The site on this target, a DUF2442 domain-containing protein from Saprospiraceae, posed a mixed chemical problem. Its strands and loops set greasy tryptophan, isoleucine and phenylalanine side chains beside lysines and asparagines, so a binder had to cover hydrophobic surface without stranding polar groups away from water.

Target sequence: MELIWLIKVEYVEDYKLKLFFNDNTIGIVDLRASFHGPIFEPLKEIEYFRKFKLNSWTVEWPNGADFSPEFLHSLAVQNKVELVNK

Starting nanobody: QVKLQESGGGLVQPGGSLRLSCASSVPISSFDAMGWYRQAPGKQRELVAGIIREGATPYADSVKGRFTISRDDAKNTVFLQMNSLTTEDTAVYYCNAIRFIYDKMYNYWGQGTQVTVSS

In silico complex, binder last:
Amino acid sequence: MELIWLIKVEYVEDYKLKLFFNDNTIGIVDLRASFHGPIFEPLKEIEYFRKFKLNSWTVEWPNGADFSPEFLHSLAVQNKVELVNK
Amino acid sequence: QVKLQESGGGLVQPGGSLRLSCASSVPISSFDAMGWYRQAPGKQRELVAGIIREGATPYADSVKGRFTISRDDAKNTVFLQMNSLTTEDTAVYYCNAIRFIYDKMYNYWGQGTQVTVSS
């Protein structure tokens, strides 16, 4: 399988991010249901959630919380943004 | 028109080094990402190294520590320094640039440059 990496991230609303991947996958993911474990507890505060940054492969938060690019990609595929016909 | 032109490929012995260059006809700051992909005979094209607008640089595990991607915005050029080459690195190397405009991805590819690692 080709390596998947996250190229661009935009905040949408609540705990939703728009994710742009190298394989032309663009999708909006809702991460609220994915906050498992103590490292994710701060992300439940929306102002902390909005402090995400894009690292080499994926999105991470100041406390080191992150999600694998493969996991995020799978969520994005389920909620893929409709492409504009050309 | 966006045009990407690779150079620097060639024949090299195992353990050797090569430096690939990718010149862009437009400012490379206009792209969301640039990178190098490679395709060996009978294999799918794979990401080797990337660089995003913010400067972060993912590497494939097989090349990490041996290859270094870099960019020179003033020269509109992206480089791939390839050290400690092995025969497994033999492939056509392609420069890639990605730009997202609204919800559409625009992919730009160079013509490819052959890298051959052989005794």

All structures and effects here were computed rather than measured, with each effect taken from a comparison of modelled interfaces. Numbering runs sequentially along each chain and follows no antibody scheme.

At the start, the nanobody's framework and CDR2 met the target's loops around W5 and L54 to W57. CDR1 reached the target's I7, while CDR3 covered its I7, F20, I26 and N24 and formed a salt bridge with its K18. Each candidate was made from, and compared with, the parent sequence, meaning the best design up to that point.

## Candidate 1: A56G/T57K

This CDR2 pair was predicted to be beneficial. Alanine 56 had rested against the target's N55, whereas glycine only grazed N55 and S56. Position 57 went from brushing the target's S56 to making a backbone hydrogen bond with it. Glycine's flexibility may have let the main chains fit together better, but neither mutation was tested alone. Both entered the parent sequence.

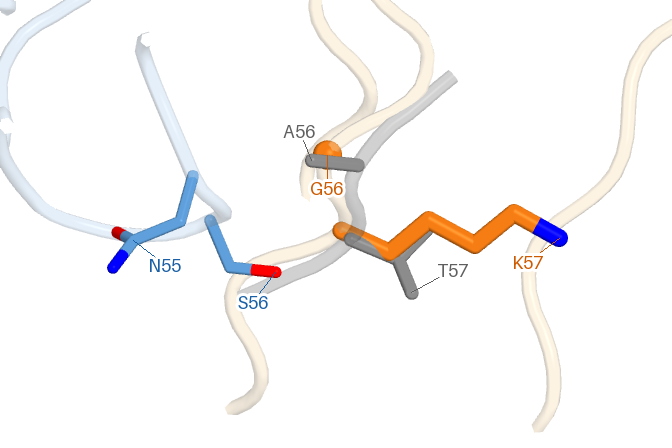
A56G/T57K beside the target's N55 and S56, with old side chains in gray, new ones in orange and target residues in blue. Throughout, dashed lines are the polar contacts of just the one model drawn; some don't hold up in repeat predictions, and the text doesn't count them.

## Candidate 2: P58L

P58L, also in CDR2, was predicted to be neutral. Proline had lain against the target's W5, S56 and W57; leucine kept the tryptophans and exchanged S56 for L3. The binder's A33 and I98 picked up the target's W5 and N22, respectively, but K57 lost its backbone hydrogen bond. Gains and losses apparently cancelled, and proline stayed.

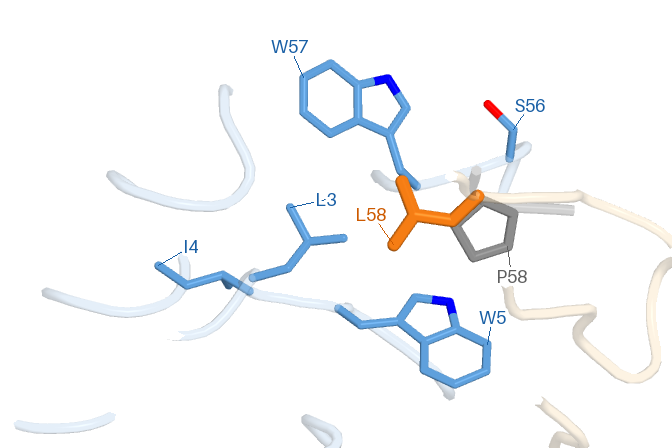
P58L with the target's L3, W5, S56 and W57.

## Candidate 3: M105R

In CDR3, M105R was predicted to be strongly deleterious. Methionine had leaned on the target's N24. Arginine did so too, adding hydrogen bonds to N24 and the backbone of N22. The contacts alone did not explain the drop, though the new bonds may not have repaid the cost of pulling a charged group out of water.

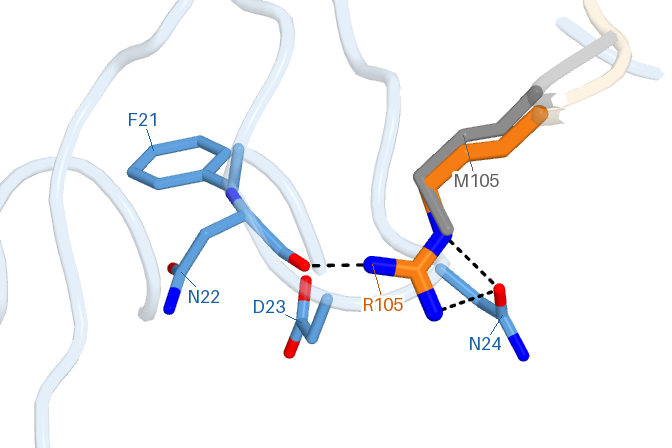
M105R near the target's N22 and N24.

## Candidate 4: D32I/I52V

Together, these mutations were predicted to be highly deleterious. In the parent sequence, D32 of CDR1 had skimmed the target's I7 and K8, and I52 of CDR2 had sat against its L54. The mutant could not be placed reliably on the target, leaving no new contacts to interpret. Either removing an acid near a lysine or shortening a hydrophobic side chain could have contributed.

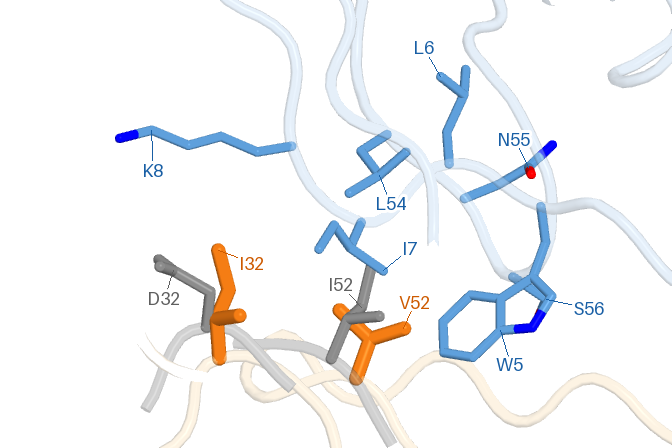
D32I/I52V with the target's I7, K8 and L54.

## Candidate 5: A33W/F100W

The double tryptophan substitution was predicted to be deleterious. In CDR1, position 33 extended from the target's I7 to W5 as well. In CDR3, position 100 kept the target's I7, F20 and I26 and added N24 and T25. The binder's I52 and D103 also gained contacts. The bulky rings may have fitted awkwardly despite touching more, but the loss could not be assigned to either one.

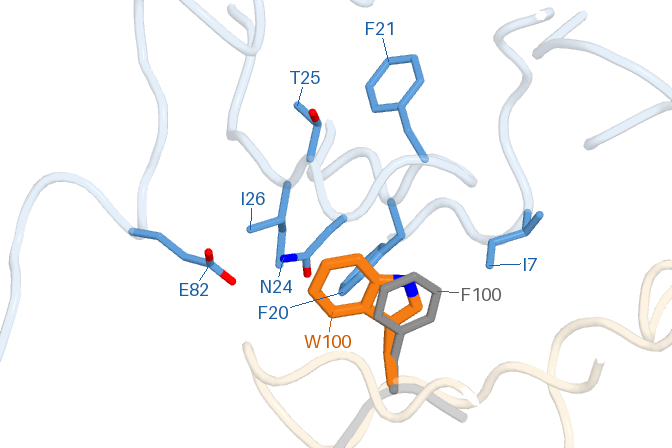
F100W among the target's I7, F20, N24, T25 and I26.

## Candidate 6: M105L

Leucine at CDR3 position 105 was predicted to be severely deleterious. It touched the target's N24 just as methionine had, so the contacts offered no explanation. Since an uncharged replacement had now fared as badly as arginine, methionine's slender, flexible shape seemed a likelier requirement than hydrophobicity alone.

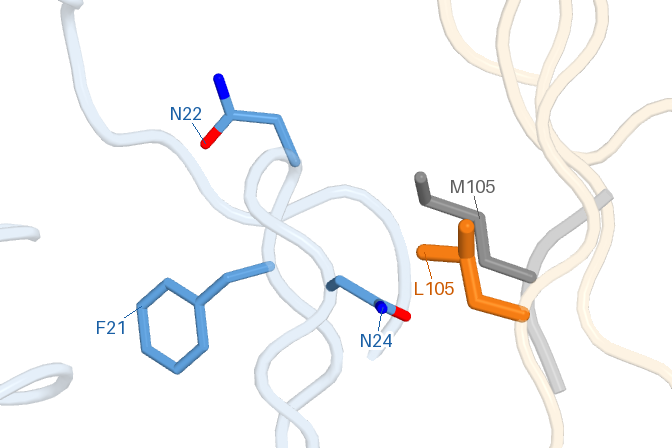
M105L beside the target's F21, N22 and N24.

## Candidate 7: A33N

A33N in CDR1 was predicted to be deleterious. Both alanine and asparagine contacted the target's I7. Asparagine, however, brought a polar amide to a hydrocarbon surface and gained no hydrogen bond to the target, which plausibly accounted for the penalty.

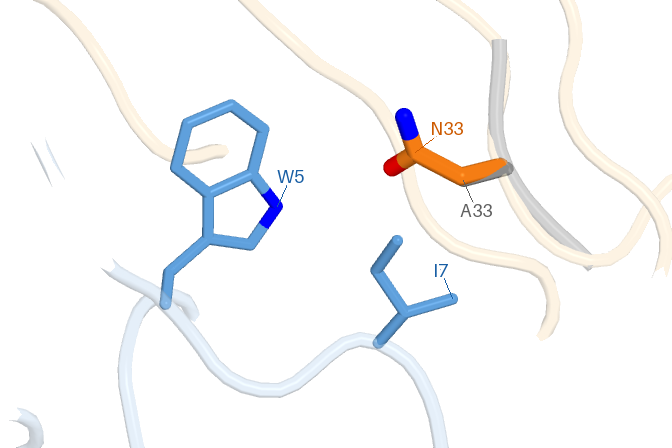
A33N facing the target's W5 and I7.

## Candidate 8: P58A

Alanine at CDR2 position 58 was predicted to be deleterious. It retained proline's contacts with the target's W5 and W57 but lost S56. As with leucine, the binder's A33 gained the target's W5 and K57 lost its backbone hydrogen bond. Proline may have held the loop in shape for that bond, and alanine had less nonpolar surface than leucine with which to compensate.

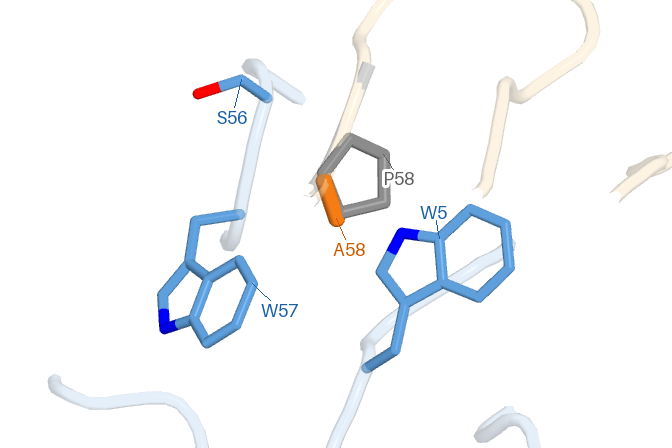
P58A with the target's W5, S56 and W57.

## Candidate 9: M105V

The effect of M105V was predicted to be deleterious, though less so than arginine or leucine. Valine kept the contact with the target's N24 and added I26. Nearby, the binder's Y106 met the target's K86, and its N107 hydrogen-bonded to N24. These additions may have softened the loss of methionine, which remained in the parent sequence.

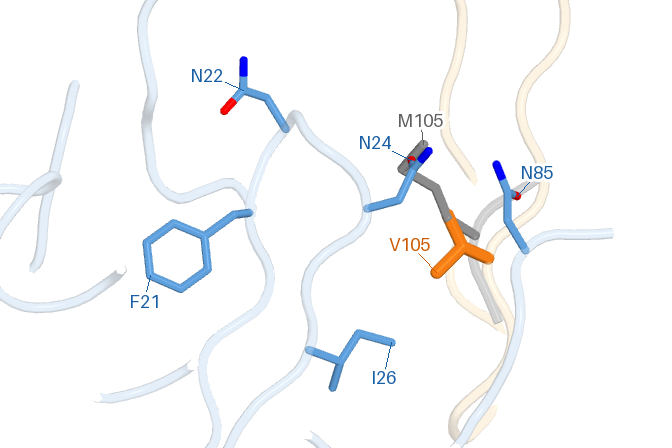
M105V near the target's N24 and I26.

## Candidate 10: G56R

G56R in CDR2 was predicted to be strongly deleterious. Glycine had only lightly touched the target's N55 and S56, and with arginine no trustworthy binding arrangement emerged. A long, charged side chain may have disrupted the close approach of the backbones, although there were no reliable contacts to confirm this.

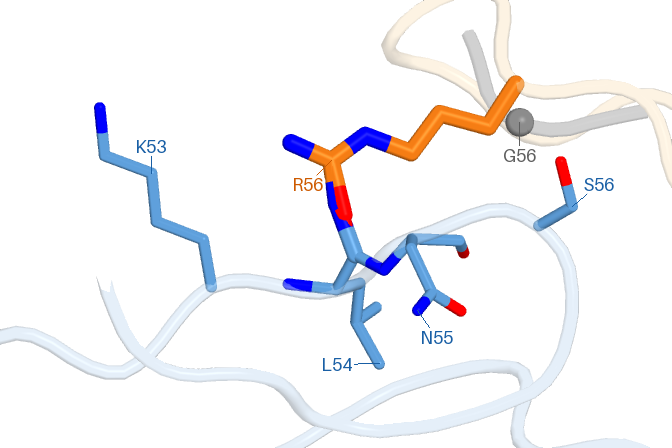
G56R with the target's K53, L54, N55 and S56.

## Candidate 11: P58G/F100L

This combination was predicted to be highly deleterious. Glycine 58 lost the target's W5 and kept only glancing contact with S56 and W57. Leucine 100 held the target's I7 and F20 but traded I26 for K8. The nanobody settled in a different position, with M105 reaching the target's I26 and N107 bonding to N24. Thinning both the CDR2 and CDR3 hydrophobic contacts probably loosened the fit, though their shares could not be separated.

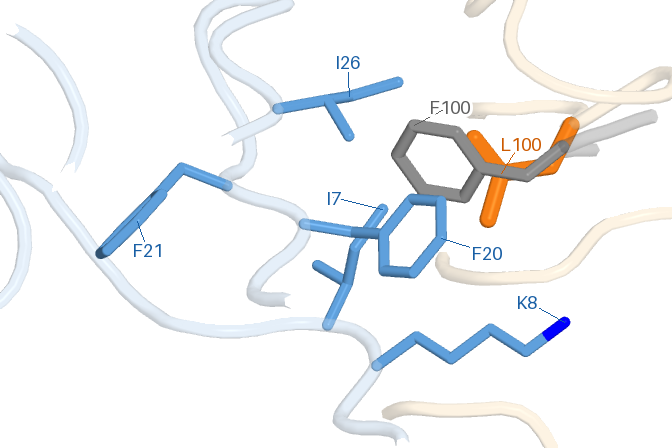
F100L among the target's I7, K8, F20 and I26.

## Candidate 12: G56Y

Tyrosine at CDR2 position 56 was predicted to be deleterious. Where glycine had made little contact, it lay against the target's L54 and N55 and hydrogen-bonded to the L54 backbone. Taken with arginine, this suggested that compactness or backbone freedom mattered more here than added side-chain contacts.

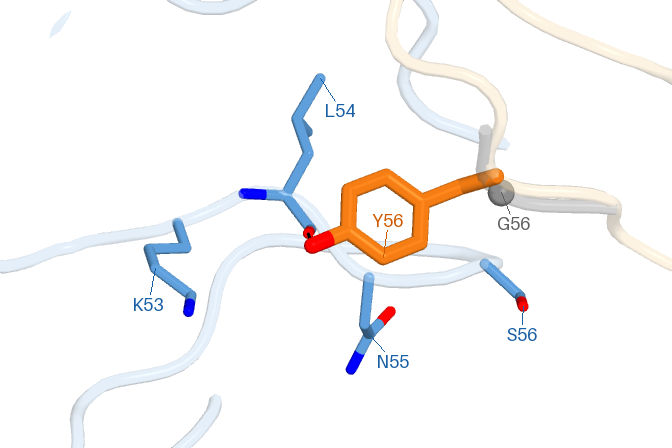
G56Y beside the target's L54 and N55.

## Candidate 13: A33N/K57Y

A33N/K57Y was predicted to be severely deleterious. Previously, the binder's A33 had touched the target's I7 and K57 had bonded through its backbone to S56; the mutant had no dependable modelled placement. Because A33N alone had cost less, K57Y probably added to the damage, at least in this pairing.

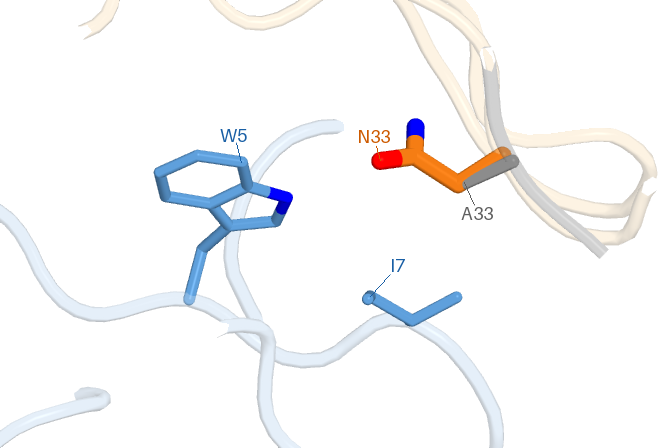
A33N with the target's W5 and I7.

## Candidate 14: D103N

In CDR3, D103N was predicted to be beneficial. Aspartate's salt bridge with the target's K18 became a hydrogen bond, and asparagine also nestled against the target's V81. A neutral amide is cheaper to bury than a carboxylate, so it may have suited this partly hydrophobic spot while still satisfying the lysine. The mutation joined the parent sequence.

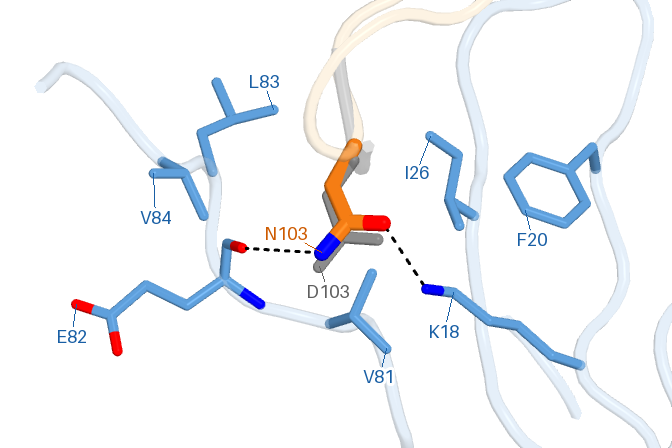
D103N with the target's K18 and V81.

## Candidate 15: Y59W

Y59W in CDR2 was predicted to be deleterious. Tryptophan turned a faint contact with the target's W57 into a fuller one, but the binder's framework L47 lost that same residue. The binder's I52 exchanged the target's I7 for L54, P58 gained W5, and R53 moved away from the target's similarly charged K8. The larger ring may have displaced more useful packing than it supplied, so tyrosine stayed.

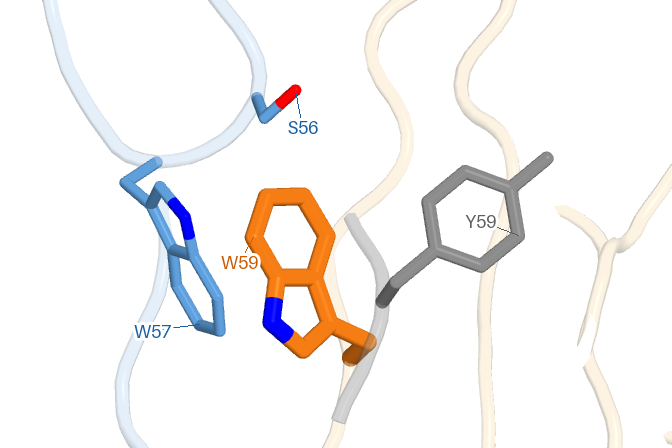
Y59W near the target's S56 and W57.

## Candidate 16: A33F

Phenylalanine at CDR1 position 33 was predicted to be beneficial. It kept alanine's contact with the target's I7 and also reached W5. The binder's I52 gained the target's S56, while M105 lost a backbone hydrogen bond to N24. A nonpolar ring probably suited this greasy patch better than asparagine's amide. Tryptophan had reached the same residues, but it was larger and had been tested only alongside F100W. A33F was carried forward.

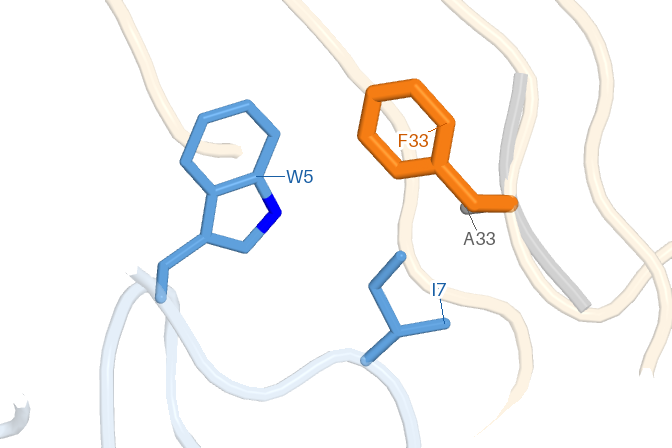
A33F against the target's W5 and I7.

## The resulting design

The best design combined A33F/A56G/T57K/D103N. It was predicted to be far better than the starting nanobody, and its interface was modelled with confidence.

Final sequence: QVKLQESGGGLVQPGGSLRLSCASSVPISSFDFMGWYRQAPGKQRELVAGIIREGGKPYADSVKGRFTISRDDAKNTVFLQMNSLTTEDTAVYYCNAIRFIYNKMYNYWGQGTQVTVSS

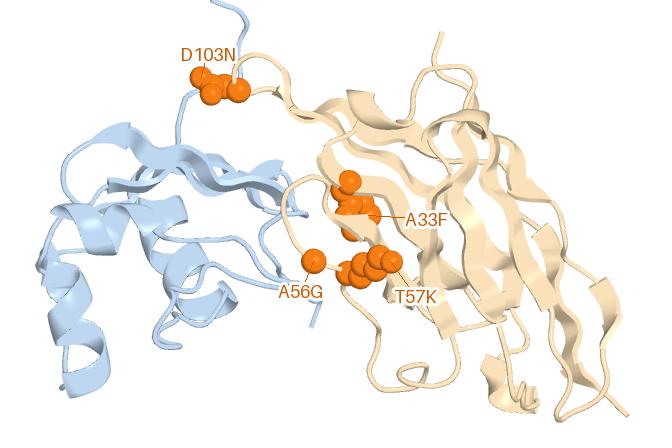
The whole final complex, with the target in pale blue, the binder in pale orange and side chains that differ from the start as orange spheres.

## What the predictions favored

The predictions favored hydrophobic cover for the target's W5, I7, F20, I26 and W57, supplied by the binder's F33, L47, I52, P58, I98 and F100. Phenylalanine suited position 33, while position 58 accepted proline or leucine. Beside the target's N55 and S56, the preferred arrangement was G56 and K57, both hydrogen-bonding through the backbone in the final model.

At the polar margins, the models favored neutral asparagine at 103 for the target's K18 and V81, and methionine at 105 against its N24. The binder's D32 ended in a salt bridge with the target's K8, though its value was never isolated, and R53 remained close to that same positive charge.

The changes to avoid, on these predictions, were a polar amide at binder position 33, large side chains at 56, small ones at 58, tryptophan at 59, and arginine, leucine or valine at 105. Extra contacts often accompanied poorer outcomes, so a side chain's shape and polarity appeared to matter more than how much of the target it touched.